The starting design is a 68-residue minibinder that lays its second and third helices against a TetR-family transcriptional regulator from Burkholderiales. All structures and outcomes here come from computation, not experiment.

Target sequence: MRRQRLVEAGVSVFGARGYHAATVREVCAVAHLTERYFYESFEGMDRLFAAVYAEVLGDLKRRTVAAIARHAADAPLQATDAALRLFFEYIREDPRRARIVLLDALSINEAVLQQCAAALQDYAGLVGHLVQHSEVATSDSHLDAGLLAAGLVGFHVHVATTWLLGGCETPLDTVVETARFAYRGLVRRPGGDLSATLHGWLSEHDRRE

Starting binder: MLLFLFHPGEPPSDAIAEVLEEIKGLLDEKAQETLAVVARVLGLSPEEAREYAEIFVEAYRERREEER

The two are predicted to dock like this:
Amino acid sequence: MRRQRLVEAGVSVFGARGYHAATVREVCAVAHLTERYFYESFEGMDRLFAAVYAEVLGDLKRRTVAAIARHAADAPLQATDAALRLFFEYIREDPRRARIVLLDALSINEAVLQQCAAALQDYAGLVGHLVQHSEVATSDSHLDAGLLAAGLVGFHVHVATTWLLGGCETPLDTVVETARFAYRGLVRRPGGDLSATLHGWLSEHDRRE
Amino acid sequence: MLLFLFHPGEPPSDAIAEVLEEIKGLLDEKAQETLAVVARVLGLSPEEAREYAEIFVEAYRERREEER
């Protein structure tokens, strides 16, 4: 109970002021707890931030899995589109949580940076595999499929960050279509060397394990 | 500001496999394939594996009911 109240207070404080401007006293004031209770739960602000990041990321992951599941019997690209739309809806729903995930985590410490990297790998893996099931590409290419997957994630993260910092003014449907453009252009069906590249990359990560 | 992806440690696949087998019959064949993909690419703890499987099945069922 006390630990969770501190985590929730941390979302509010970090999301509004950023990690580096936040103090233990401010977090405790928002949580209606003393600094003594803070140190019973966390060794310091960096440990609280790691817990806050894990909670926000876990919530985003759970919502993403639910979005994918609703389209699990549909064409795989529909599940990918739903996950992408969910990501941008999440940003608009609570920009404070979005700021924590997209901005603050990058400058805290190695442990938080590793959490961010792992989350991006998870999303890249999901996007890449769902694309394989919807749009087939062969192995015949000069392109590195791993770098393509990483680049797509980077594109989406940068679009999302730009939108967040601009106050989410661009309509959601426009932002989602802009983000979808990158991977829909890469997964062309007929005749392109690029389609061949993506198919080969996705086949190499097939279920032989 | 560019993000560079780092590989996490390998996920525990045995816990995921047990949970997936328990719920496999609740999903049609396409949904089972989708769940297997989600389970394979996410690094889940044993506790997360059961939670995520429950979330998946619930969301799947809700969509099917909406289609009625």

Binder Y52, I55, F56 and A59 lie along the target helix running from K61 to A72, while binder E51 and E66 form salt bridges with target R62 and R70. Each variant mutates the baseline, the best binder so far.

## Variant 1

Would A31->L + I55->M + E66->D change how the binder holds the target?

Result: Yes, it is predicted to bind far more weakly, with no reliable pose. In the baseline, I55 rests on target R62 and A66, and E66 pairs with target R70. The shorter aspartate may not reach, though the mutations cannot be judged separately.

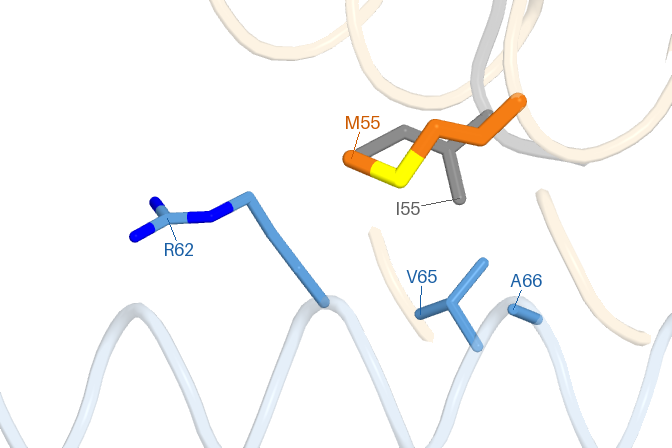
I55->M overlaid on the earlier pose near target R62, V65 and A66, with the old side chain gray, the new orange and target residues blue. Here and below, any dashes link polar atoms that lie close in one sampled model; the description keeps to bonds found in a majority of the models.

## Variant 2

How does the binder fare against the baseline with M1->G + I55->L + E66->L?

Result: Worse, by prediction, and the placement is uncertain. Glycine removes the side chain touching target L106, leucine reshapes position 55, and L66 has no charge to offer target R70. The baseline stands.

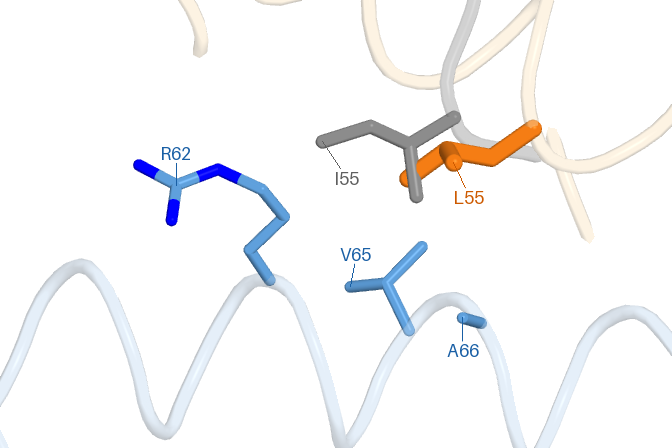
I55->L beside target R62, V65 and A66.

## Variant 3

What's the likely effect of A36->W + Y52->E + Y60->L?

Result: A large predicted loss, with no dependable pose. Binder A36 and Y60 have little or no target contact, but Y52 covers target K61, R62 and V65. Glutamate suits the nearby charges yet probably cannot replace the ring's packing.

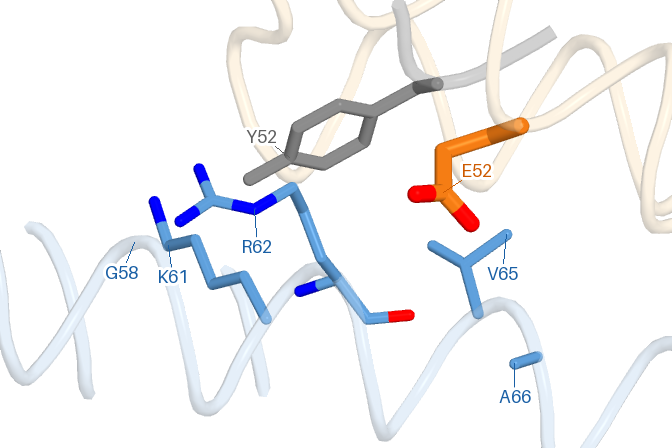
Y52->E beside target K61, R62 and V65.

## Variant 4

Does E33->Y + V38->A + Y60->F leave the target more firmly bound?

Result: No, far less firmly in the model, which finds no clear pose. Of these binder residues, only V38 packs substantially, against target I68, so alanine may leave a gap.

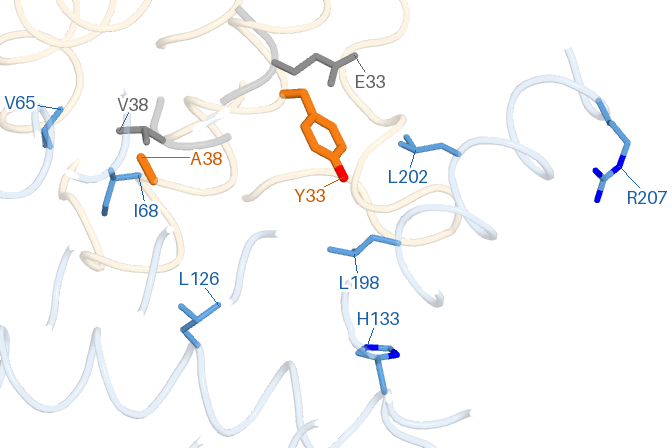
E33->Y + V38->A with target I68, L126 and H133.

## Variant 5

Is K30->R + V38->I + L42->F expected to strengthen, weaken or preserve binding?

Result: Strengthen it, by this estimate. L42 only grazes the target, whereas F42 packs against target K61, D122 and L126. Position 38 moves from target I68 to V65, and position 30 trades packing on target A73 for a hydrogen bond to the D74 backbone. The binder shifts, and its T34 loses hold of target A72. Larger nonpolar side chains plausibly fill the interface better. This becomes the baseline.

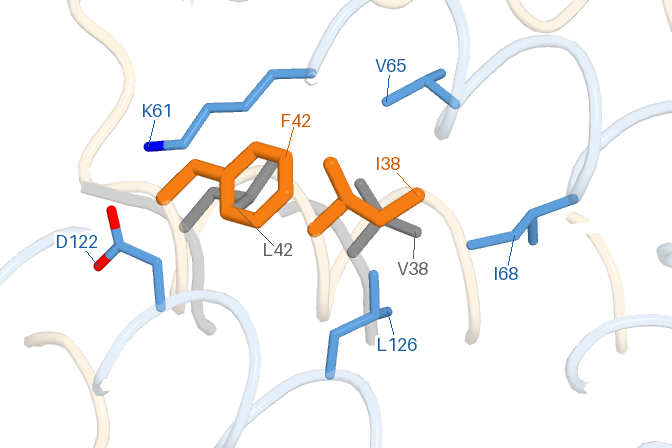
L42->F + V38->I among target K61, V65, I68, D122 and L126.

## Variant 6

What would you anticipate from H7->P + P11->E + P12->L + T34->I?

Result: A predicted improvement. T34 only brushes target I68 and H129, while I34 packs on target A72, a natural partner for a nonpolar side chain. The new loop residues make no lasting contact, but may still contribute. All four mutations carry forward.

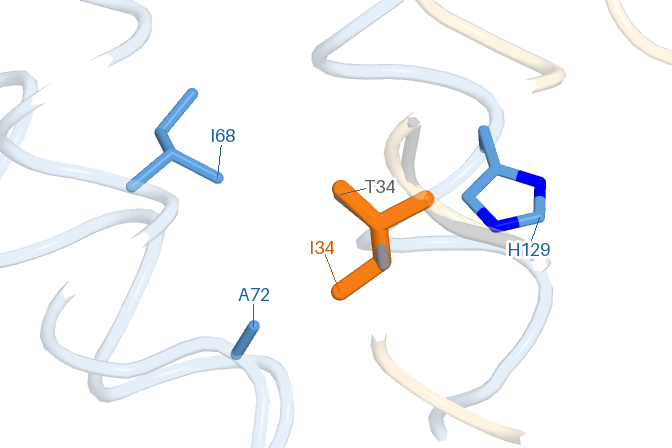
T34->I near target I68, A72 and H129.

## Variant 7

Would F6->L + D28->S + R63->A alter binding?

Result: No, predicted binding is essentially unchanged. Position 6 leaves target G128, H129 and Q132 for Q121, and position 28 loses a faint touch on target A73. A63 still packs on target R70, giving up a hydrogen bond to H71 but easing a like-charge approach to R70. These effects may cancel. The baseline stays.

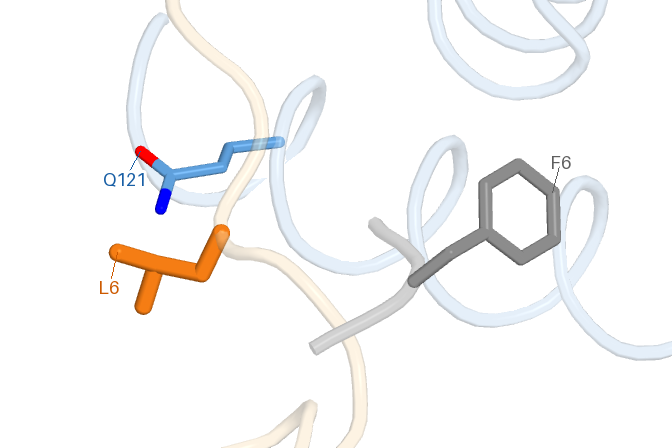
F6->L near target Q121, with the old binder overlaid on the new pose.

## Variant 8

Is binding better or worse with L5->F + R30->L + Y60->M + R63->E?

Result: Far worse, as modelled, with no trustworthy pose. Baseline L5 nestles against target A124, G125, G128 and A149, where a ring may not fit. The other mutations replace residues touching target H133 (binder R30), A72 (binder Y60), and R70 and H71 (binder R63).

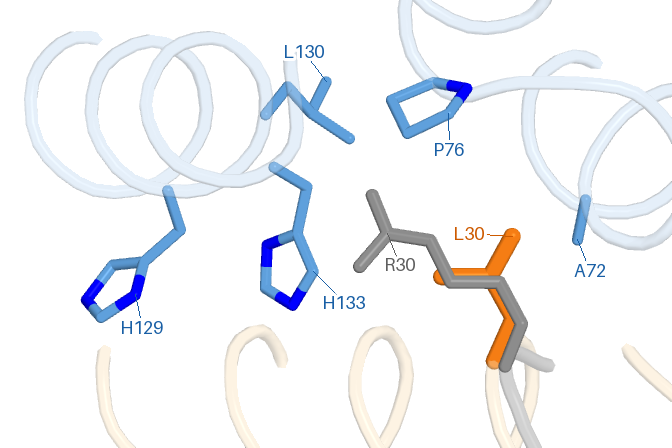
R30->L near target H129, L130 and H133.

## Variant 9

What is V41->K + F42->N + Y52->Q likely to do?

Result: Likely a large loss in computed binding, and no settled pose. V41 lies on target D122 and G125, next to the surface that binder F42 and Y52 cover. Polar replacements probably strip away nonpolar packing, even with target D122 available to lysine.

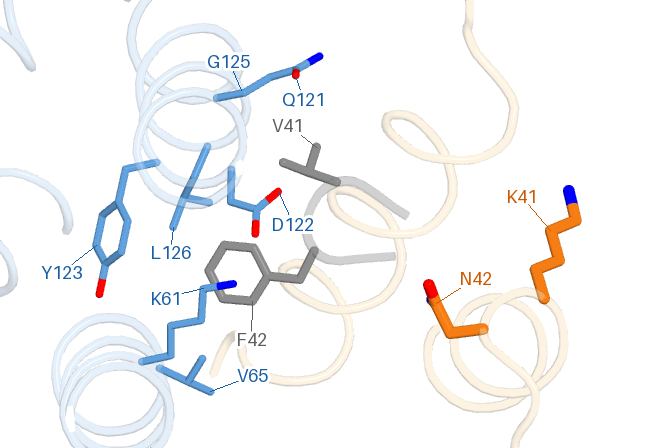
F42->N + V41->K overlaid on the earlier pose near target K61, D122, G125 and L126.

## Variant 10

Is the target held more firmly with I55->N + F56->S + E62->Y?

Result: No, the predicted hold is much weaker and the pose unresolved. Binder E62 only skims target R70, but I55 and F56 together cover target R62, V65, A66, A69 and A72. Small polar residues seem ill suited to this largely nonpolar stripe.

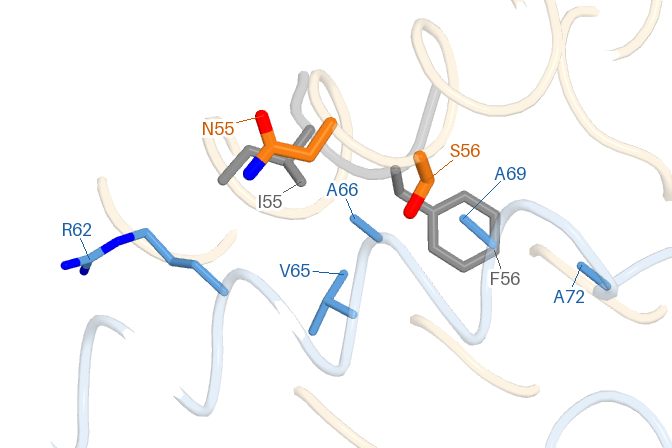
F56->S + I55->N overlaid on the earlier pose along target V65, A66, A69 and A72.

## Variant 11

Does F6->E + F42->M + A59->V strengthen, weaken or preserve binding?

Result: It weakens binding greatly, by this estimate. E6 loses steady target contact, and M42 keeps target K61 and L126 but not D122. V59 reaches beyond target A66 to A69 and R70. The pose shifts, adding some packing elsewhere but pulling binder E33 off target H129 and H133. Extra bulk at 59 may wedge the helices apart.

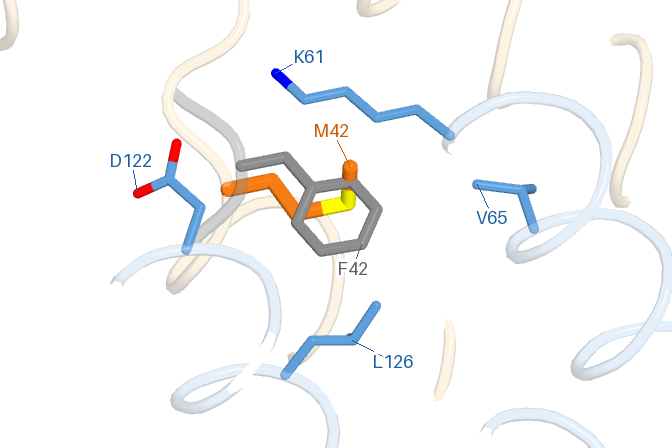
F42->M near target K61, D122 and L126, with the old binder overlaid on the new pose.

## Variant 12

What outcome would you expect from P7->H + R30->K + I34->T + F42->L?

Result: A steep predicted decline. All four restore starting residues. H7 makes no steady contact, K30 leaves target H133 for A73 and D74, T34 merely grazes target I68 and A72, and L42 misses target K61. Binder E33 again loses its contacts as the pose shifts. Retaining binder I38 appears insufficient without this group.

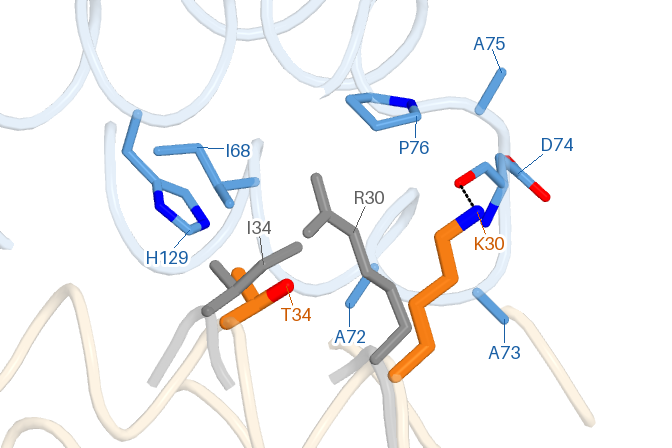
R30->K + I34->T near target I68, A72, A73 and D74.

## Variant 13

Would R30->A + I34->G + F56->K + Y60->H bind any differently from the baseline?

Result: Yes, far more weakly by prediction, with no convincing pose. I34, F56 and Y60 all meet target A72, so replacing them together probably dismantles a nonpolar cluster. Glycine may also loosen the binder's second helix.

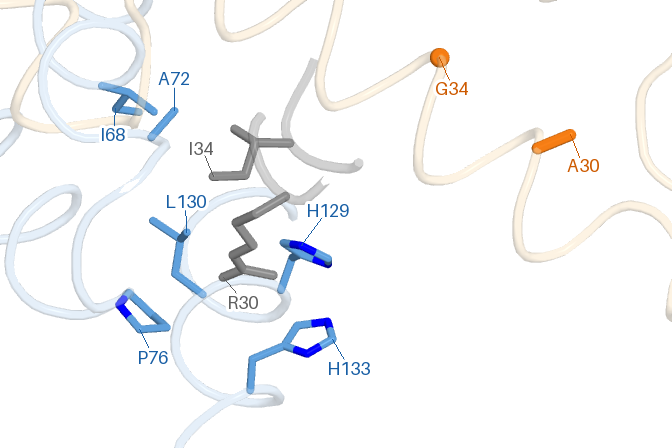
R30->A + I34->G overlaid on the earlier pose near target I68, A72 and H133.

## Variant 14

Does a binder with E33->L + E51->D + A59->I + E66->V hold the target better or worse than the baseline?

Result: Much worse in the model, and its position is unclear. L33 cannot keep the side-chain hydrogen bond to target H133. The salt bridges to target R62 and R70 lose reach and charge, respectively, and isoleucine may crowd target A66.

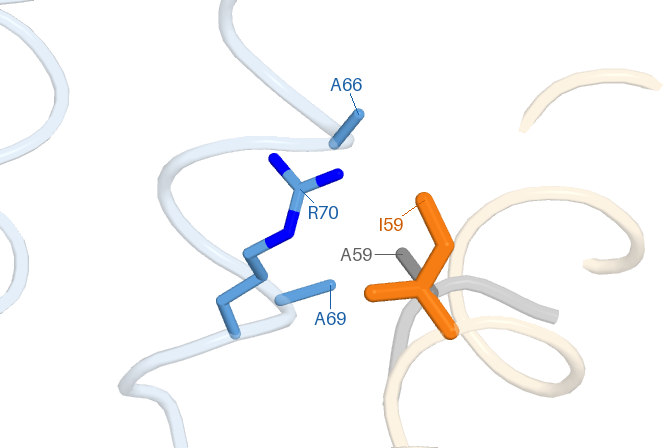
A59->I facing target A66, A69 and R70.

## Variant 15

What's the probable effect of L3->K + D28->F + R63->E?

Result: A large predicted loss, without a reliable pose. L3 and D28 hardly touch the target, so contacts explain little. Glutamate at 63 might suit target R70 but be repelled by target D74. Both variants carrying it fare badly, though it is never tested alone.

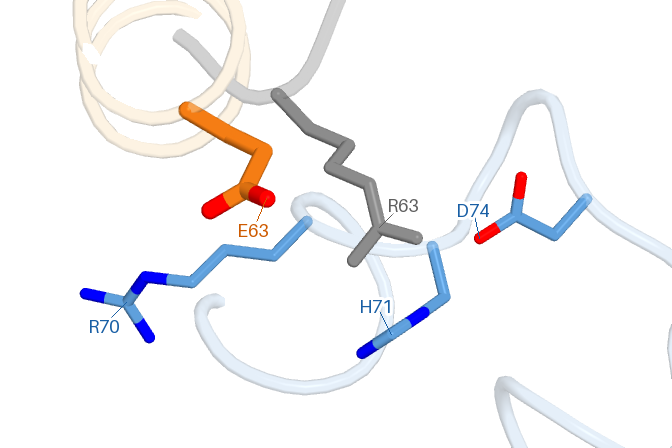
R63->E near target R70, H71 and D74.

## Variant 16

Does A31->L + E33->V + E66->Q give a firmer hold?

Result: No, a far looser one is predicted, with no clear placement. Leucine adds bulk beside target A72, valine forfeits the hydrogen bond to target H133, and neutral glutamine cannot form a salt bridge with target R70. Any of these could contribute.

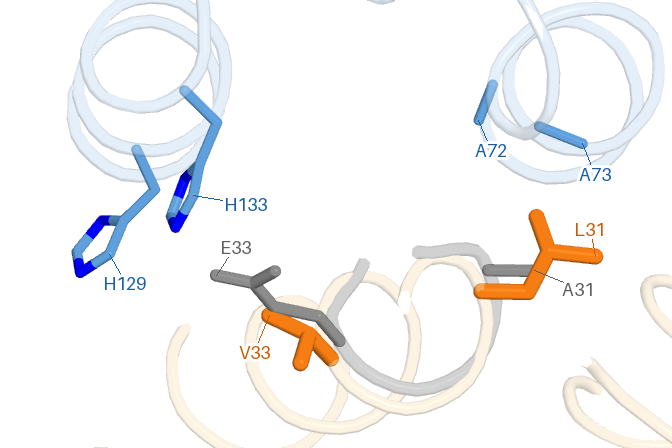
E33->V + A31->L near target A72, H129 and H133.

## Variant 17

Would you estimate that F4->S + Q32->L + R61->Q strengthens, weakens or preserves binding?

Result: Strengthens it, by prediction. F4 only brushes target Q121, and none of the new residues makes steady contact, so direct contacts do not explain the gain. All three mutations are kept.

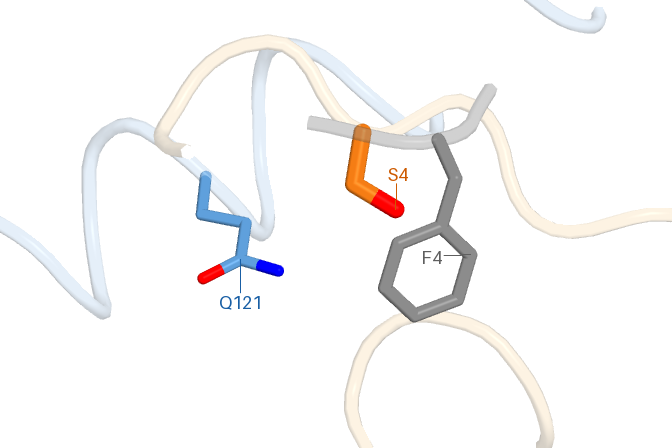
F4->S near target Q121.

## What the target wants

Variant 17, which inherits the mutations of variants 5 and 6, is the best overall. It is predicted to bind far better than the start, with a confidently modelled interface.

Final binder: MLLSLFPPGEELSDAIAEVLEEIKGLLDERALEILAVIARVFGLSPEEAREYAEIFVEAYQERREEER

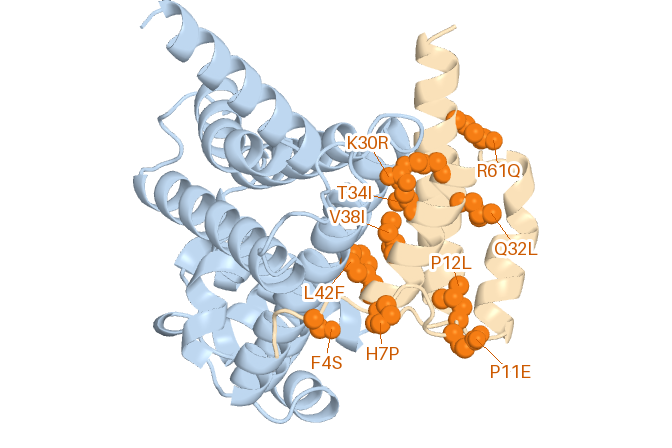
The final complex, with the target pale blue, the binder pale orange and side chains that differ from the start as orange spheres.

The predictions favor broad nonpolar packing, though every mutation is tested in company. On the binder's second helix, I34 meets target A72 and L130, I38 meets target V65 and L126, and aromatic F42 covers target K61, D122 and L126. Binder V37, V41 and the loop's L5 extend the contact along target G125, G128 and H129.

On the third helix, they favor aromatic Y52 and F56 around target V65, branched I55, and small A59 opposite target A66. Glutamates at binder 51 and 66 pair with target R62 and R70. Binder R63 pairs with target D74 in the final model, although one variant tolerates alanine there.

The predictions argue against polar or much smaller residues in the nonpolar core, extra bulk at binder 31 or 59, glutamate at 63, and shortening or neutralizing the salt-bridging glutamates.